# Substitutions in a nanobody against archaeal HypA

An asparagine on one of the target's helices marked this binding site: in the starting model, two different nanobody loops converged on it. The target was HypA from Archaea, a nickel metallochaperone involved in hydrogenase maturation. Every structure and outcome here came from computer prediction, and none from an experiment.

Target sequence: MAYRVPTDEILVASIAAAIRDMEMIGSQRQFTDLVRDELHHIDPKYGITEERVRRVAINAGLVRVDVKTRDTGEILDITMCPVCSSRLKQIRGETIYRKVATIAKECPICSFSMRATRLVPVRYTFYNAYPRRPISKRDEQRTL

Starting nanobody, 112 residues: EVQLVESGGGLVQAGGSLRLSCVASGITLSLFATAWYRQPPGNERDWVATIVADNLKYADSVKGRFTVSRDNAKNTLYLQMNSLEPEDTATYYCWDNYHNIWGQGTLVTVSS

Folding the sequences together gives this model.
Amino acid sequence: MAYRVPTDEILVASIAAAIRDMEMIGSQRQFTDLVRDELHHIDPKYGITEERVRRVAINAGLVRVDVKTRDTGEILDITMCPVCSSRLKQIRGETIYRKVATIAKECPICSFSMRATRLVPVRYTFYNAYPRRPISKRDEQRTL
Amino acid sequence: EVQLVESGGGLVQAGGSLRLSCVASGITLSLFATAWYRQPPGNERDWVATIVADNLKYADSVKGRFTVSRDNAKNTLYLQMNSLEPEDTATYYCWDNYHNIWGQGTLVTVSS
Repeated sequence: MAYRVPTDEILVASIAAAIRDMEMIGSQRQFTDLVRDELHHIDPKYGITEERVRRVAINAGLVRVDVKTRDTGEILDITMCPVCSSRLKQIRGETIYRKVATIAKECPICSFSMRATRLVPVRYTFYNAYPRRPISKRDEQRTL
Repeated sequence: EVQLVESGGGLVQAGGSLRLSCVASGITLSLFATAWYRQPPGNERDWVATIVADNLKYADSVKGRFTVSRDNAKNTLYLQMNSLEPEDTATYYCWDNYHNIWGQGTLVTVSS
């Protein structure tokens, strides 16, 4: 059966709805399942991947992510964040030769960081960026 | 069809100020994270600042001097640069990382 791909706007709204009353979600599978349920209220043919839910939720500022990693031992040479696919920023420091060099890479979106070797994510925990509080007119206007 | 267009660059004396603009079309800037990067002459692009929903982050080198803001009605991102130093000389780029879109850049030159 063919599936449909939701637009970014529909997906952002569905993620916000899926987490509205939650403070945290402890697995990527659970998160994706909750979002899929929301999407299916709109169209039961919508499909979604764990990667896209993660990238969109982070990039839209709907969640903060805590990531458990495995060290590959490989020299760090990547330019894109393995968590959210955002471009990594270089953290520079002065060497003993008084020359500025890159000493770490950090994601400016999700704060994932690496130093000497490439890390790979193995487990995600998602935290609602807007945890439960009394609803105000301003909070209602921010609902998509 | 997605486009980002930077403007507002120019020549300014050290200690001066400039405001850069990034006008977006084909996307809604308030939906996703956007960022400012800069490329000093002969160097790689460096991250300057990011806005994600209501959250702002700045590189240490510009913190307290630069301010990011967004006008949703005009679909425009701004970078207010104060207390400019010669080391701020660079081409400044607006970035939409989710769609992998750069603007064309706007040159800022800070003279002593």

Positions are counted sequentially along each chain, without an antibody numbering scheme. The binder's CDR1 and CDR3 loops met a helical face of HypA that included D8, V12, R55, V56 and the asparagine, N59. CDR2 reached HypA's P108, I109 and S111, while the framework lay against its R87 and K89. Each variant was made from, and compared with, the best design so far, called the template. All substitutions were in the binder.

## L to Y at position 31, Y to G at 58, Y to R at 98

This variant was predicted to diminish binding sharply, and it could not be placed reliably on the target. In the template, L31 had rested against HypA's D8, E9 and V12, and Y98 had hydrogen-bonded to D8 while covering R55, V56 and N59. Y58 had no consistent contact. With everything changed together, no single cause could be assigned.

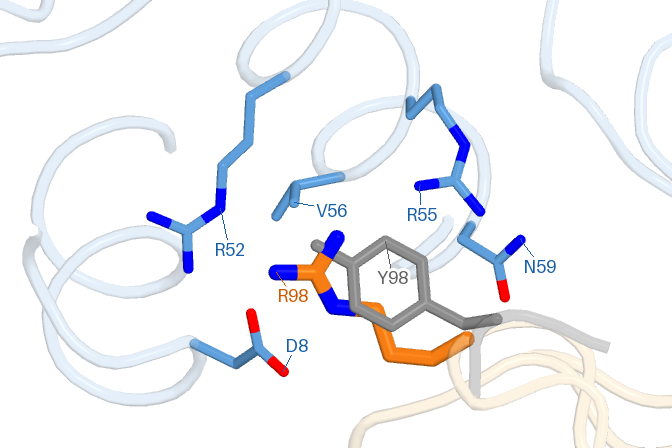
Y to R at position 98, overlaid on the template's pose near HypA's D8, R52, R55, V56 and N59, with the old side chain gray, the new one orange and target residues blue. Throughout, dashed lines are the polar contacts of just the one model drawn; a bond that most other predictions lack is treated as absent in the text.

## A to G at position 53, Y to G at 58, Y to R at 98

The prediction for this set was diminished binding. R98 formed a salt bridge with HypA's D8, but gave up the tyrosine's broad packing and came near the target's own R52, a like charge. Position 53 still only grazed the target, and position 58 stayed out of contact. Lost packing and repulsion were plausible costs, although the glycines might also have loosened the fold.

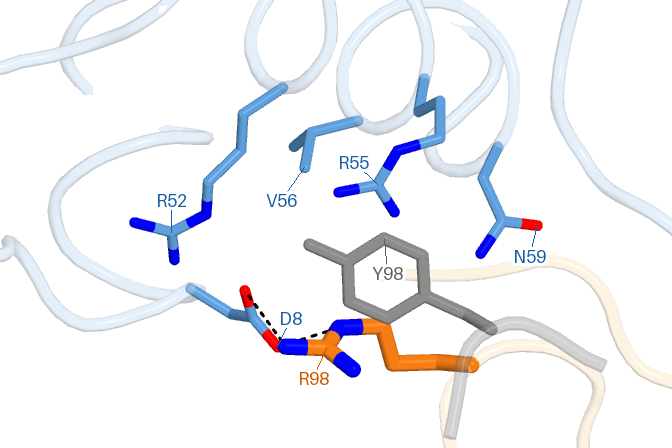
Y to R at position 98, with HypA's D8, R52, R55, V56 and N59.

## V to Y at position 52

Tyrosine here was predicted to diminish binding greatly. The CDR2 valine had made a nonpolar contact with HypA's I109, whereas the variant yielded no dependable complex. A broad, rigid ring may have fitted poorly between that isoleucine and the neighboring helix.

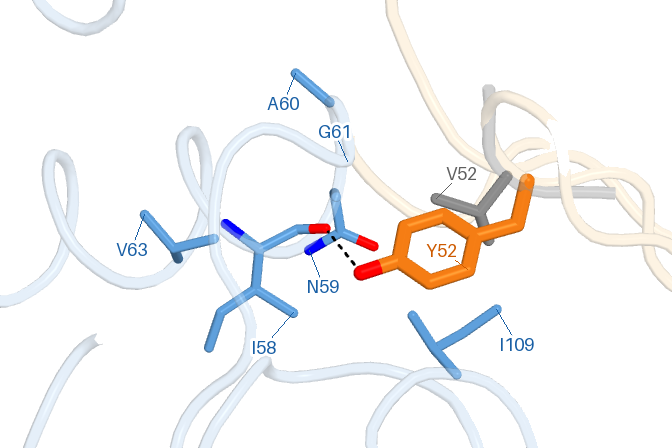
V to Y at position 52, beside HypA's I58 to G61 and I109.

## T to V at position 50, V to R at 52, Y to L at 98

Together, these substitutions were predicted to boost binding, and the variant became the template. The binder's new R52 hydrogen-bonded to the backbone of HypA's I58 and I109 and lay along N59, A60 and G61. Arginine suits such a task because its flexible chain can carry hydrogen-bond donors to exposed carbonyls.

L98 lost the tyrosine's hydrogen bond to HypA's D8 but kept packing against D8, V56 and N59, and its backbone bonded to R55. V50, like the threonine, only brushed P108 and I109, while the binder's L31 and F32 shed some contacts. The arginine offered the most visible explanation, but its contribution was not isolated.

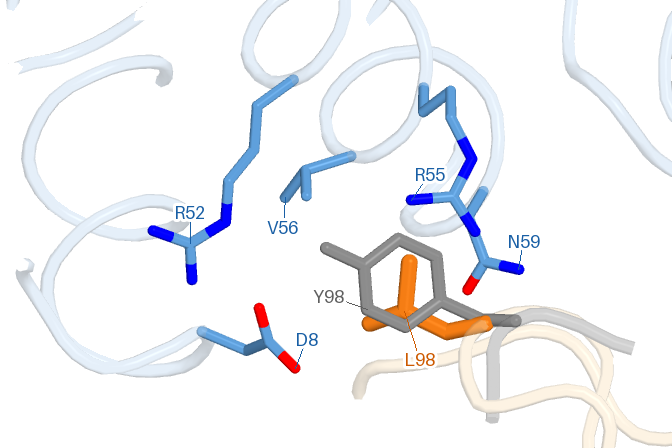
Y to L at position 98, with HypA's D8, R55, V56 and N59.

## L to Y at position 31

On its own, this substitution was predicted to diminish binding severely, leaving no credible docked structure. The template's L31 only skimmed HypA's E9, N59 and A60, so lost contacts hardly explained the result. The larger ring may have disturbed the shape of CDR1.

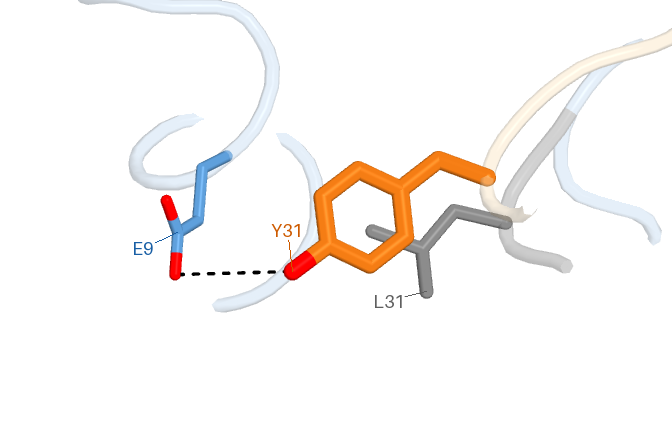
L to Y at position 31, near HypA's E9.

## L to Y at position 31, R to V at 52, N to D at 100

A steep drop in predicted binding followed. Y31 leaned on HypA's E9, and D100 gained a salt bridge with R87. V52, however, touched only I109, giving up the arginine's backbone hydrogen bonds, and L98 lost its bond to HypA's R55. Since Y31 had already been costly alone, the drop could not be pinned on the valine.

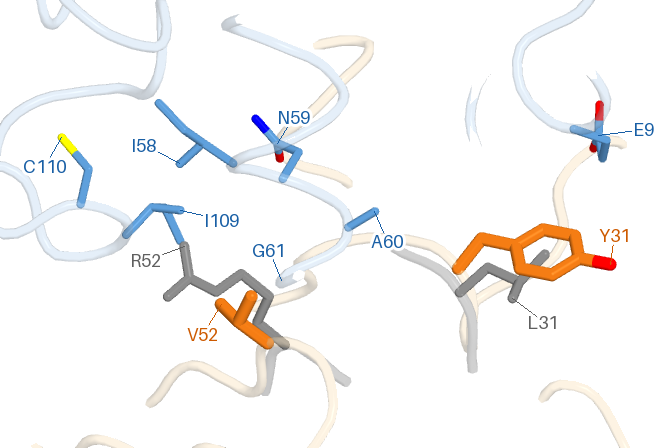
R to V at position 52 and L to Y at position 31, with HypA's E9, I58 to G61 and I109.

## W to D at position 95, N to D at 97, L to Y at 98

Rewriting CDR3 this way was predicted to diminish binding heavily, and no trustworthy arrangement emerged. W95 had covered HypA's S86 and R87, N97 had bonded to S86 and touched I109, and L98 had lain against the helical face. Removing a large aromatic and placing carboxylates close together could have disrupted both the loop and its packing.

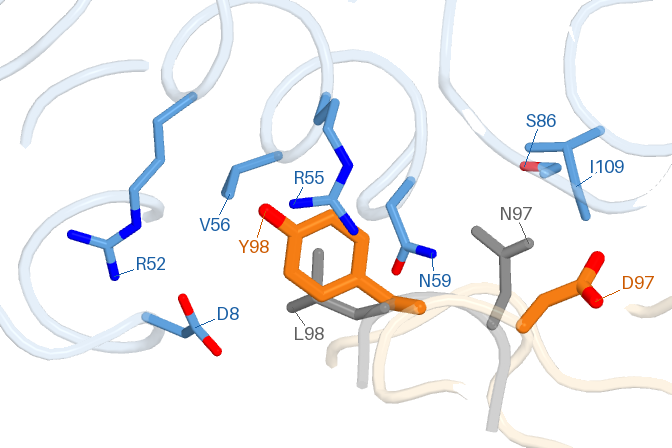
L to Y at position 98 and N to D at position 97, overlaid on the template's pose near HypA's D8, N59, S86 and I109.

## A to Q at position 33

Glutamine was predicted to diminish binding by a wide margin. A33 had used its backbone to hydrogen-bond with HypA's N59, which requires a close approach of the main chain. The variant had no well-defined placement, suggesting that a longer side chain obstructed that approach.

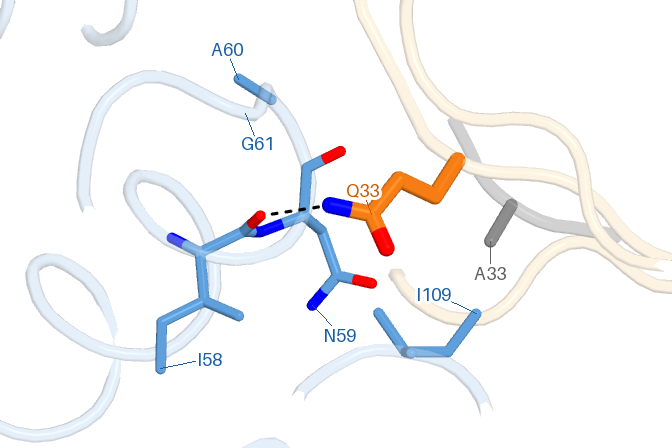
A to Q at position 33, beside HypA's N59 and I109.

## A to S at position 33, R to G at 52, L to P at 98

Predicted binding was much diminished, and the complex could not be modelled with confidence. Glycine removed the side chain that had linked HypA's I58 and I109. Proline constrained the CDR3 backbone where it had bonded to HypA's R55, and serine added a hydroxyl close to N59. Any of these could have contributed.

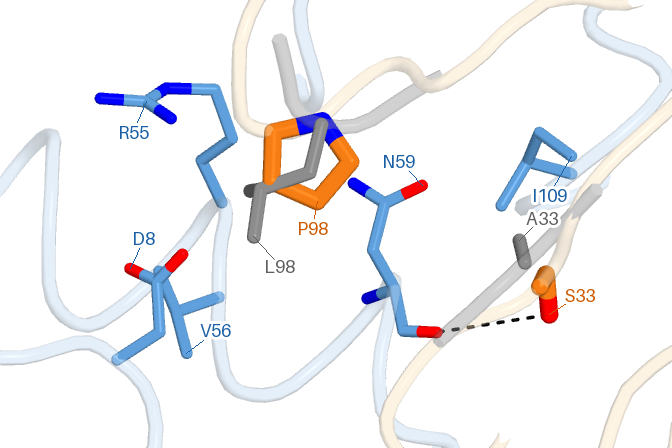
L to P at position 98 and A to S at position 33, with HypA's D8, R55, N59 and I109.

## N to D at position 100

This substitution was predicted to boost binding and was carried forward. N100 had no stable partner, whereas the similarly sized aspartate formed a salt bridge with HypA's R87. The added charge pairing apparently outweighed the loss of a hydrogen bond between the binder's E44 and HypA's Q90. The same substitution had been part of an earlier losing combination, which showed how grouped changes can hide a useful one.

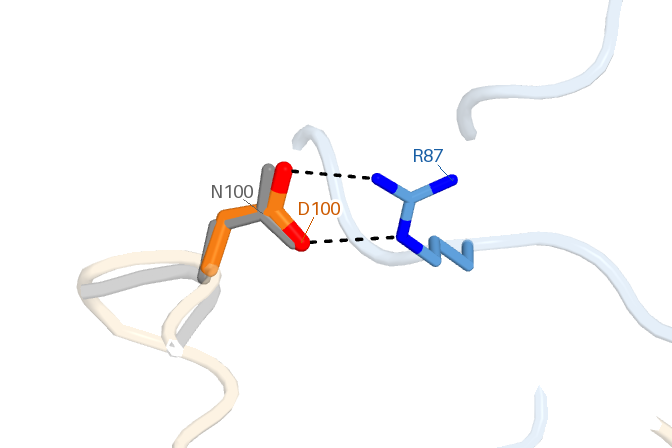
N to D at position 100, with HypA's R87.

## V to T at position 50

Restoring threonine left predicted binding essentially unchanged, so the template kept valine. V50 had only grazed HypA's P108 and I109, while T50 hydrogen-bonded to the backbone of P108. The new bond may simply have repaid the cost of taking a hydroxyl out of water.

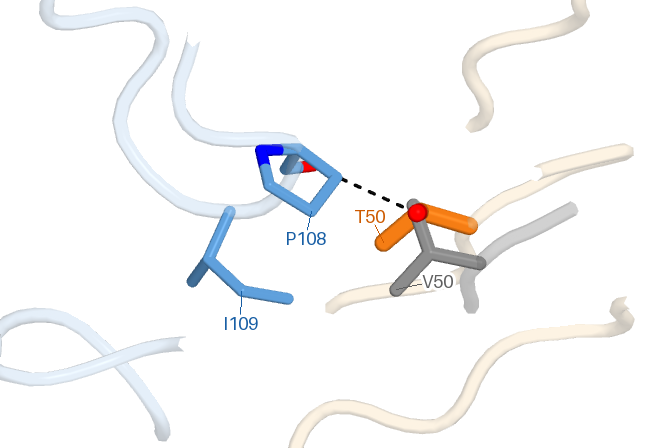
V to T at position 50, next to HypA's P108 and I109.

## L to R at position 98

Arginine was predicted to diminish binding, this time as a lone substitution. It again formed a salt bridge with HypA's D8 and approached the target's R52. The leucine's contacts with R55, V56 and N59 disappeared, as did the bond from the binder's H99 to D8. Extra contacts from the binder's L31 and F32 did not compensate. An acidic partner was evidently a poor bargain with a positive charge beside it.

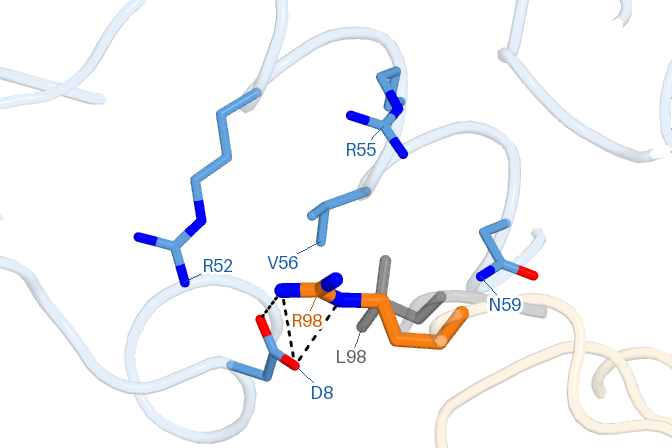
L to R at position 98, among HypA's D8, R52, R55, V56 and N59.

## N to S at position 97

The smaller serine was predicted to boost binding, and it entered the template. N97 had hydrogen-bonded to HypA's N59 and S86; S97 kept the N59 bond and the contact with I109. The binder's A33 now reached I109, and W95 reached both P108 and I109, although W47 left P108. A shorter side chain probably let its neighbors settle closer to this nonpolar patch.

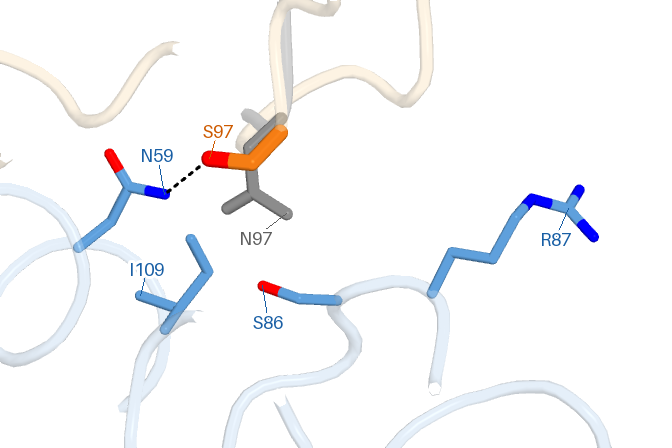
N to S at position 97, with HypA's N59, S86, R87 and I109.

## F to A at position 32, K to Y at 57, L to E at 98

This combination was predicted to diminish binding drastically, with no reliable binding geometry. Alanine removed the ring that had covered HypA's D8, V12 and A60, and tyrosine replaced a lysine bonded to S111. Glutamate put a negative charge where leucine had touched the acidic D8. Their separate costs remained unknown.

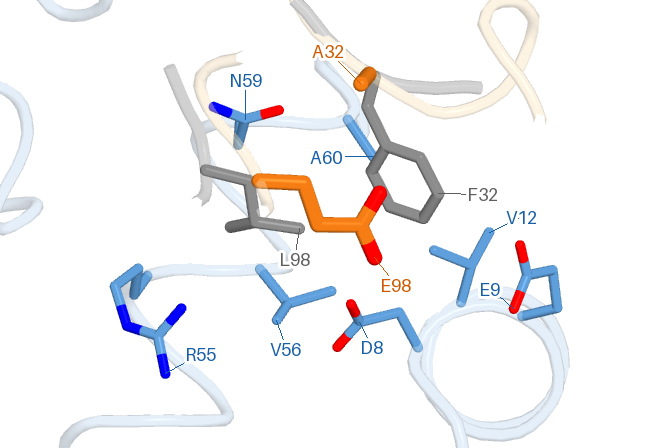
L to E at position 98 and F to A at position 32, overlaid on the template's pose near HypA's D8, V12, N59 and A60.

## A to V at position 33, L to Y at 98, H to K at 99

Here the prediction was a large loss of binding, without a convincing complex. Valine added branching where A33 sat close to HypA's N59 and I109, and lysine replaced a histidine bonded to D8. Tyrosine had been accommodated at position 98 in the starting design, so crowding at position 33 was a reasonable, though unproven, suspect.

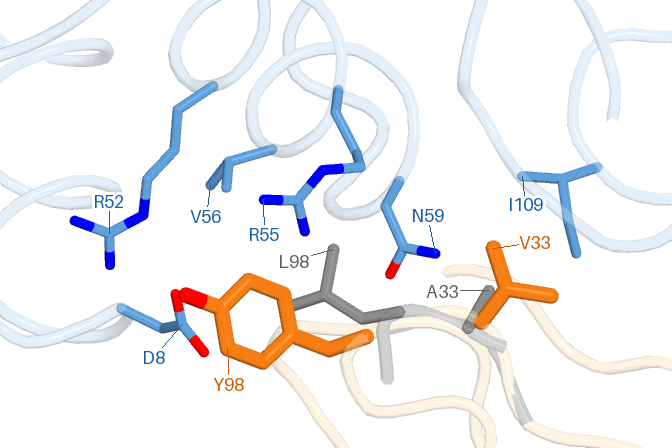
L to Y at position 98 and A to V at position 33, overlaid on the template's pose near HypA's D8, N59 and I109.

## F to D at position 32, R to W at 52, L to F at 98

These changes were predicted to diminish binding strongly, and the binder's placement became uncertain. Aspartate brought a negative charge to the spot where F32 had touched HypA's D8 and V12. Tryptophan was unlikely to reproduce the arginine's bonds to HypA's I58 and I109, and phenylalanine enlarged position 98. None was tested separately.

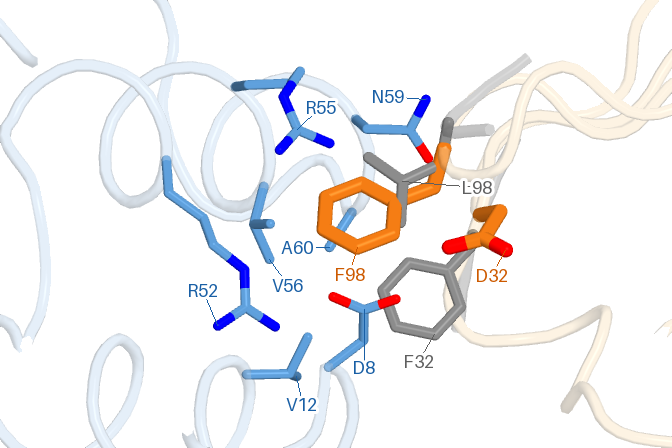
L to F at position 98 and F to D at position 32, overlaid on the template's pose near HypA's D8, V12, N59 and A60.

## L to V at position 98

Although chemically conservative, this substitution was predicted to diminish binding markedly. Leucine had spanned HypA's D8, R55, V56 and N59; valine packed only against N59 and made a backbone hydrogen bond to R55. The binder's L31 and F32 gained contacts, but A33 lost its bond to N59 and W95 left P108 and I109. Valine seemed too short to fill the site.

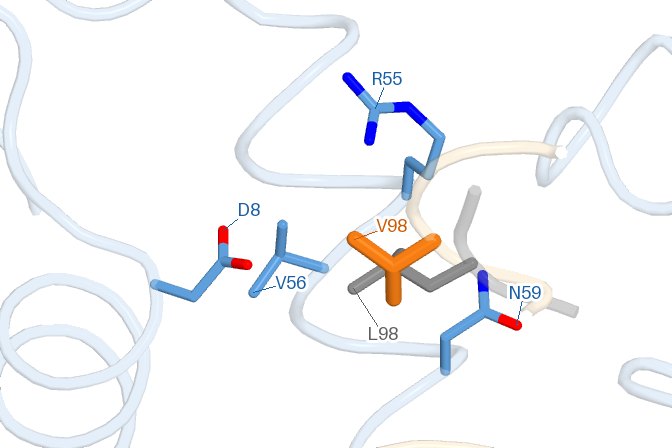
L to V at position 98, with HypA's D8, R55, V56 and N59.

## F to W at position 32

The larger ring was predicted to diminish binding substantially, so phenylalanine stayed. W32 kept the contacts with HypA's D8, V12 and A60 and added N59. The binder's A33 changed how it bonded to N59, and W47 replaced W95 against HypA's P108. These shifts did not clearly explain so large a loss.

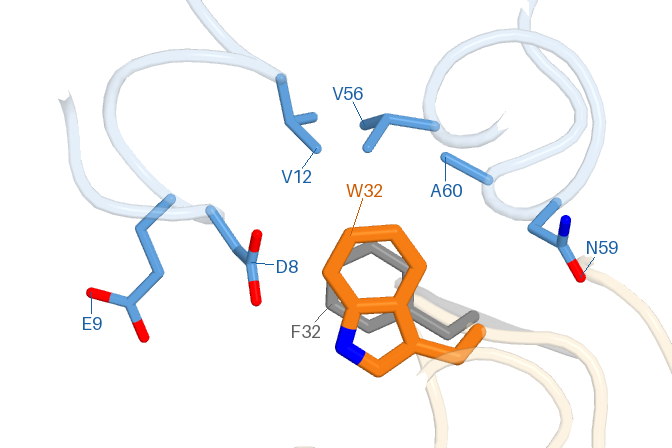
F to W at position 32, with HypA's D8, V12, N59 and A60.

## The final design

The best design was the template that emerged from N to S at position 97. It also carried T to V at position 50, V to R at 52, Y to L at 98 and N to D at 100. Its predicted binding was far better than that of the start, and its interface was modelled with confidence.

Final sequence: EVQLVESGGGLVQAGGSLRLSCVASGITLSLFATAWYRQPPGNERDWVAVIRADNLKYADSVKGRFTVSRDNAKNTLYLQMNSLEPEDTATYYCWDSLHDIWGQGTLVTVSS

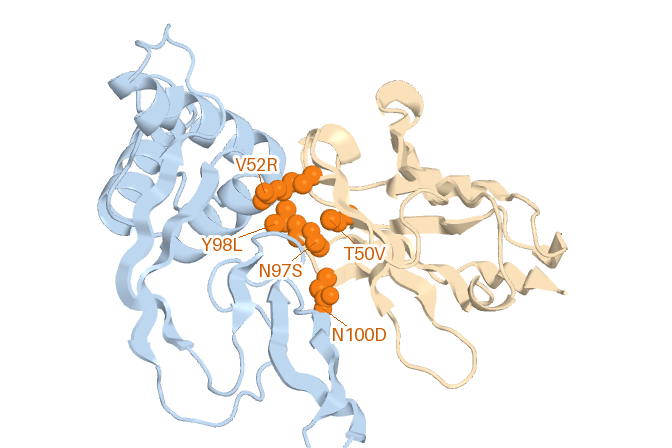
The final complex, with HypA pale blue, the binder pale orange and the side chains that differ from the start as orange spheres.

## What the predictions favor against HypA

On HypA's helical face, the predictions favor phenylalanine at binder position 32, leucine at 98 and a small alanine at 33, whose backbone bonds to the target's N59. Near HypA's I109, they favor a short polar serine at 97, with the binder's W95 packing alongside. Arginine at 52 links the backbones of HypA's I58 and I109, though it was only introduced in combination. Aspartate at 100 suits the target's R87. The binder's H99 and K57 supply hydrogen bonds to HypA's D8 and S111, and position 50 accepts either valine or threonine.

The predictions disfavor extra bulk at binder positions 31, 32 and 33, tyrosine at 52, and either a short valine or a positive arginine at 98. Overall, they favor closely fitted side chains, with charge added where it finds a partner and no like-charged neighbor.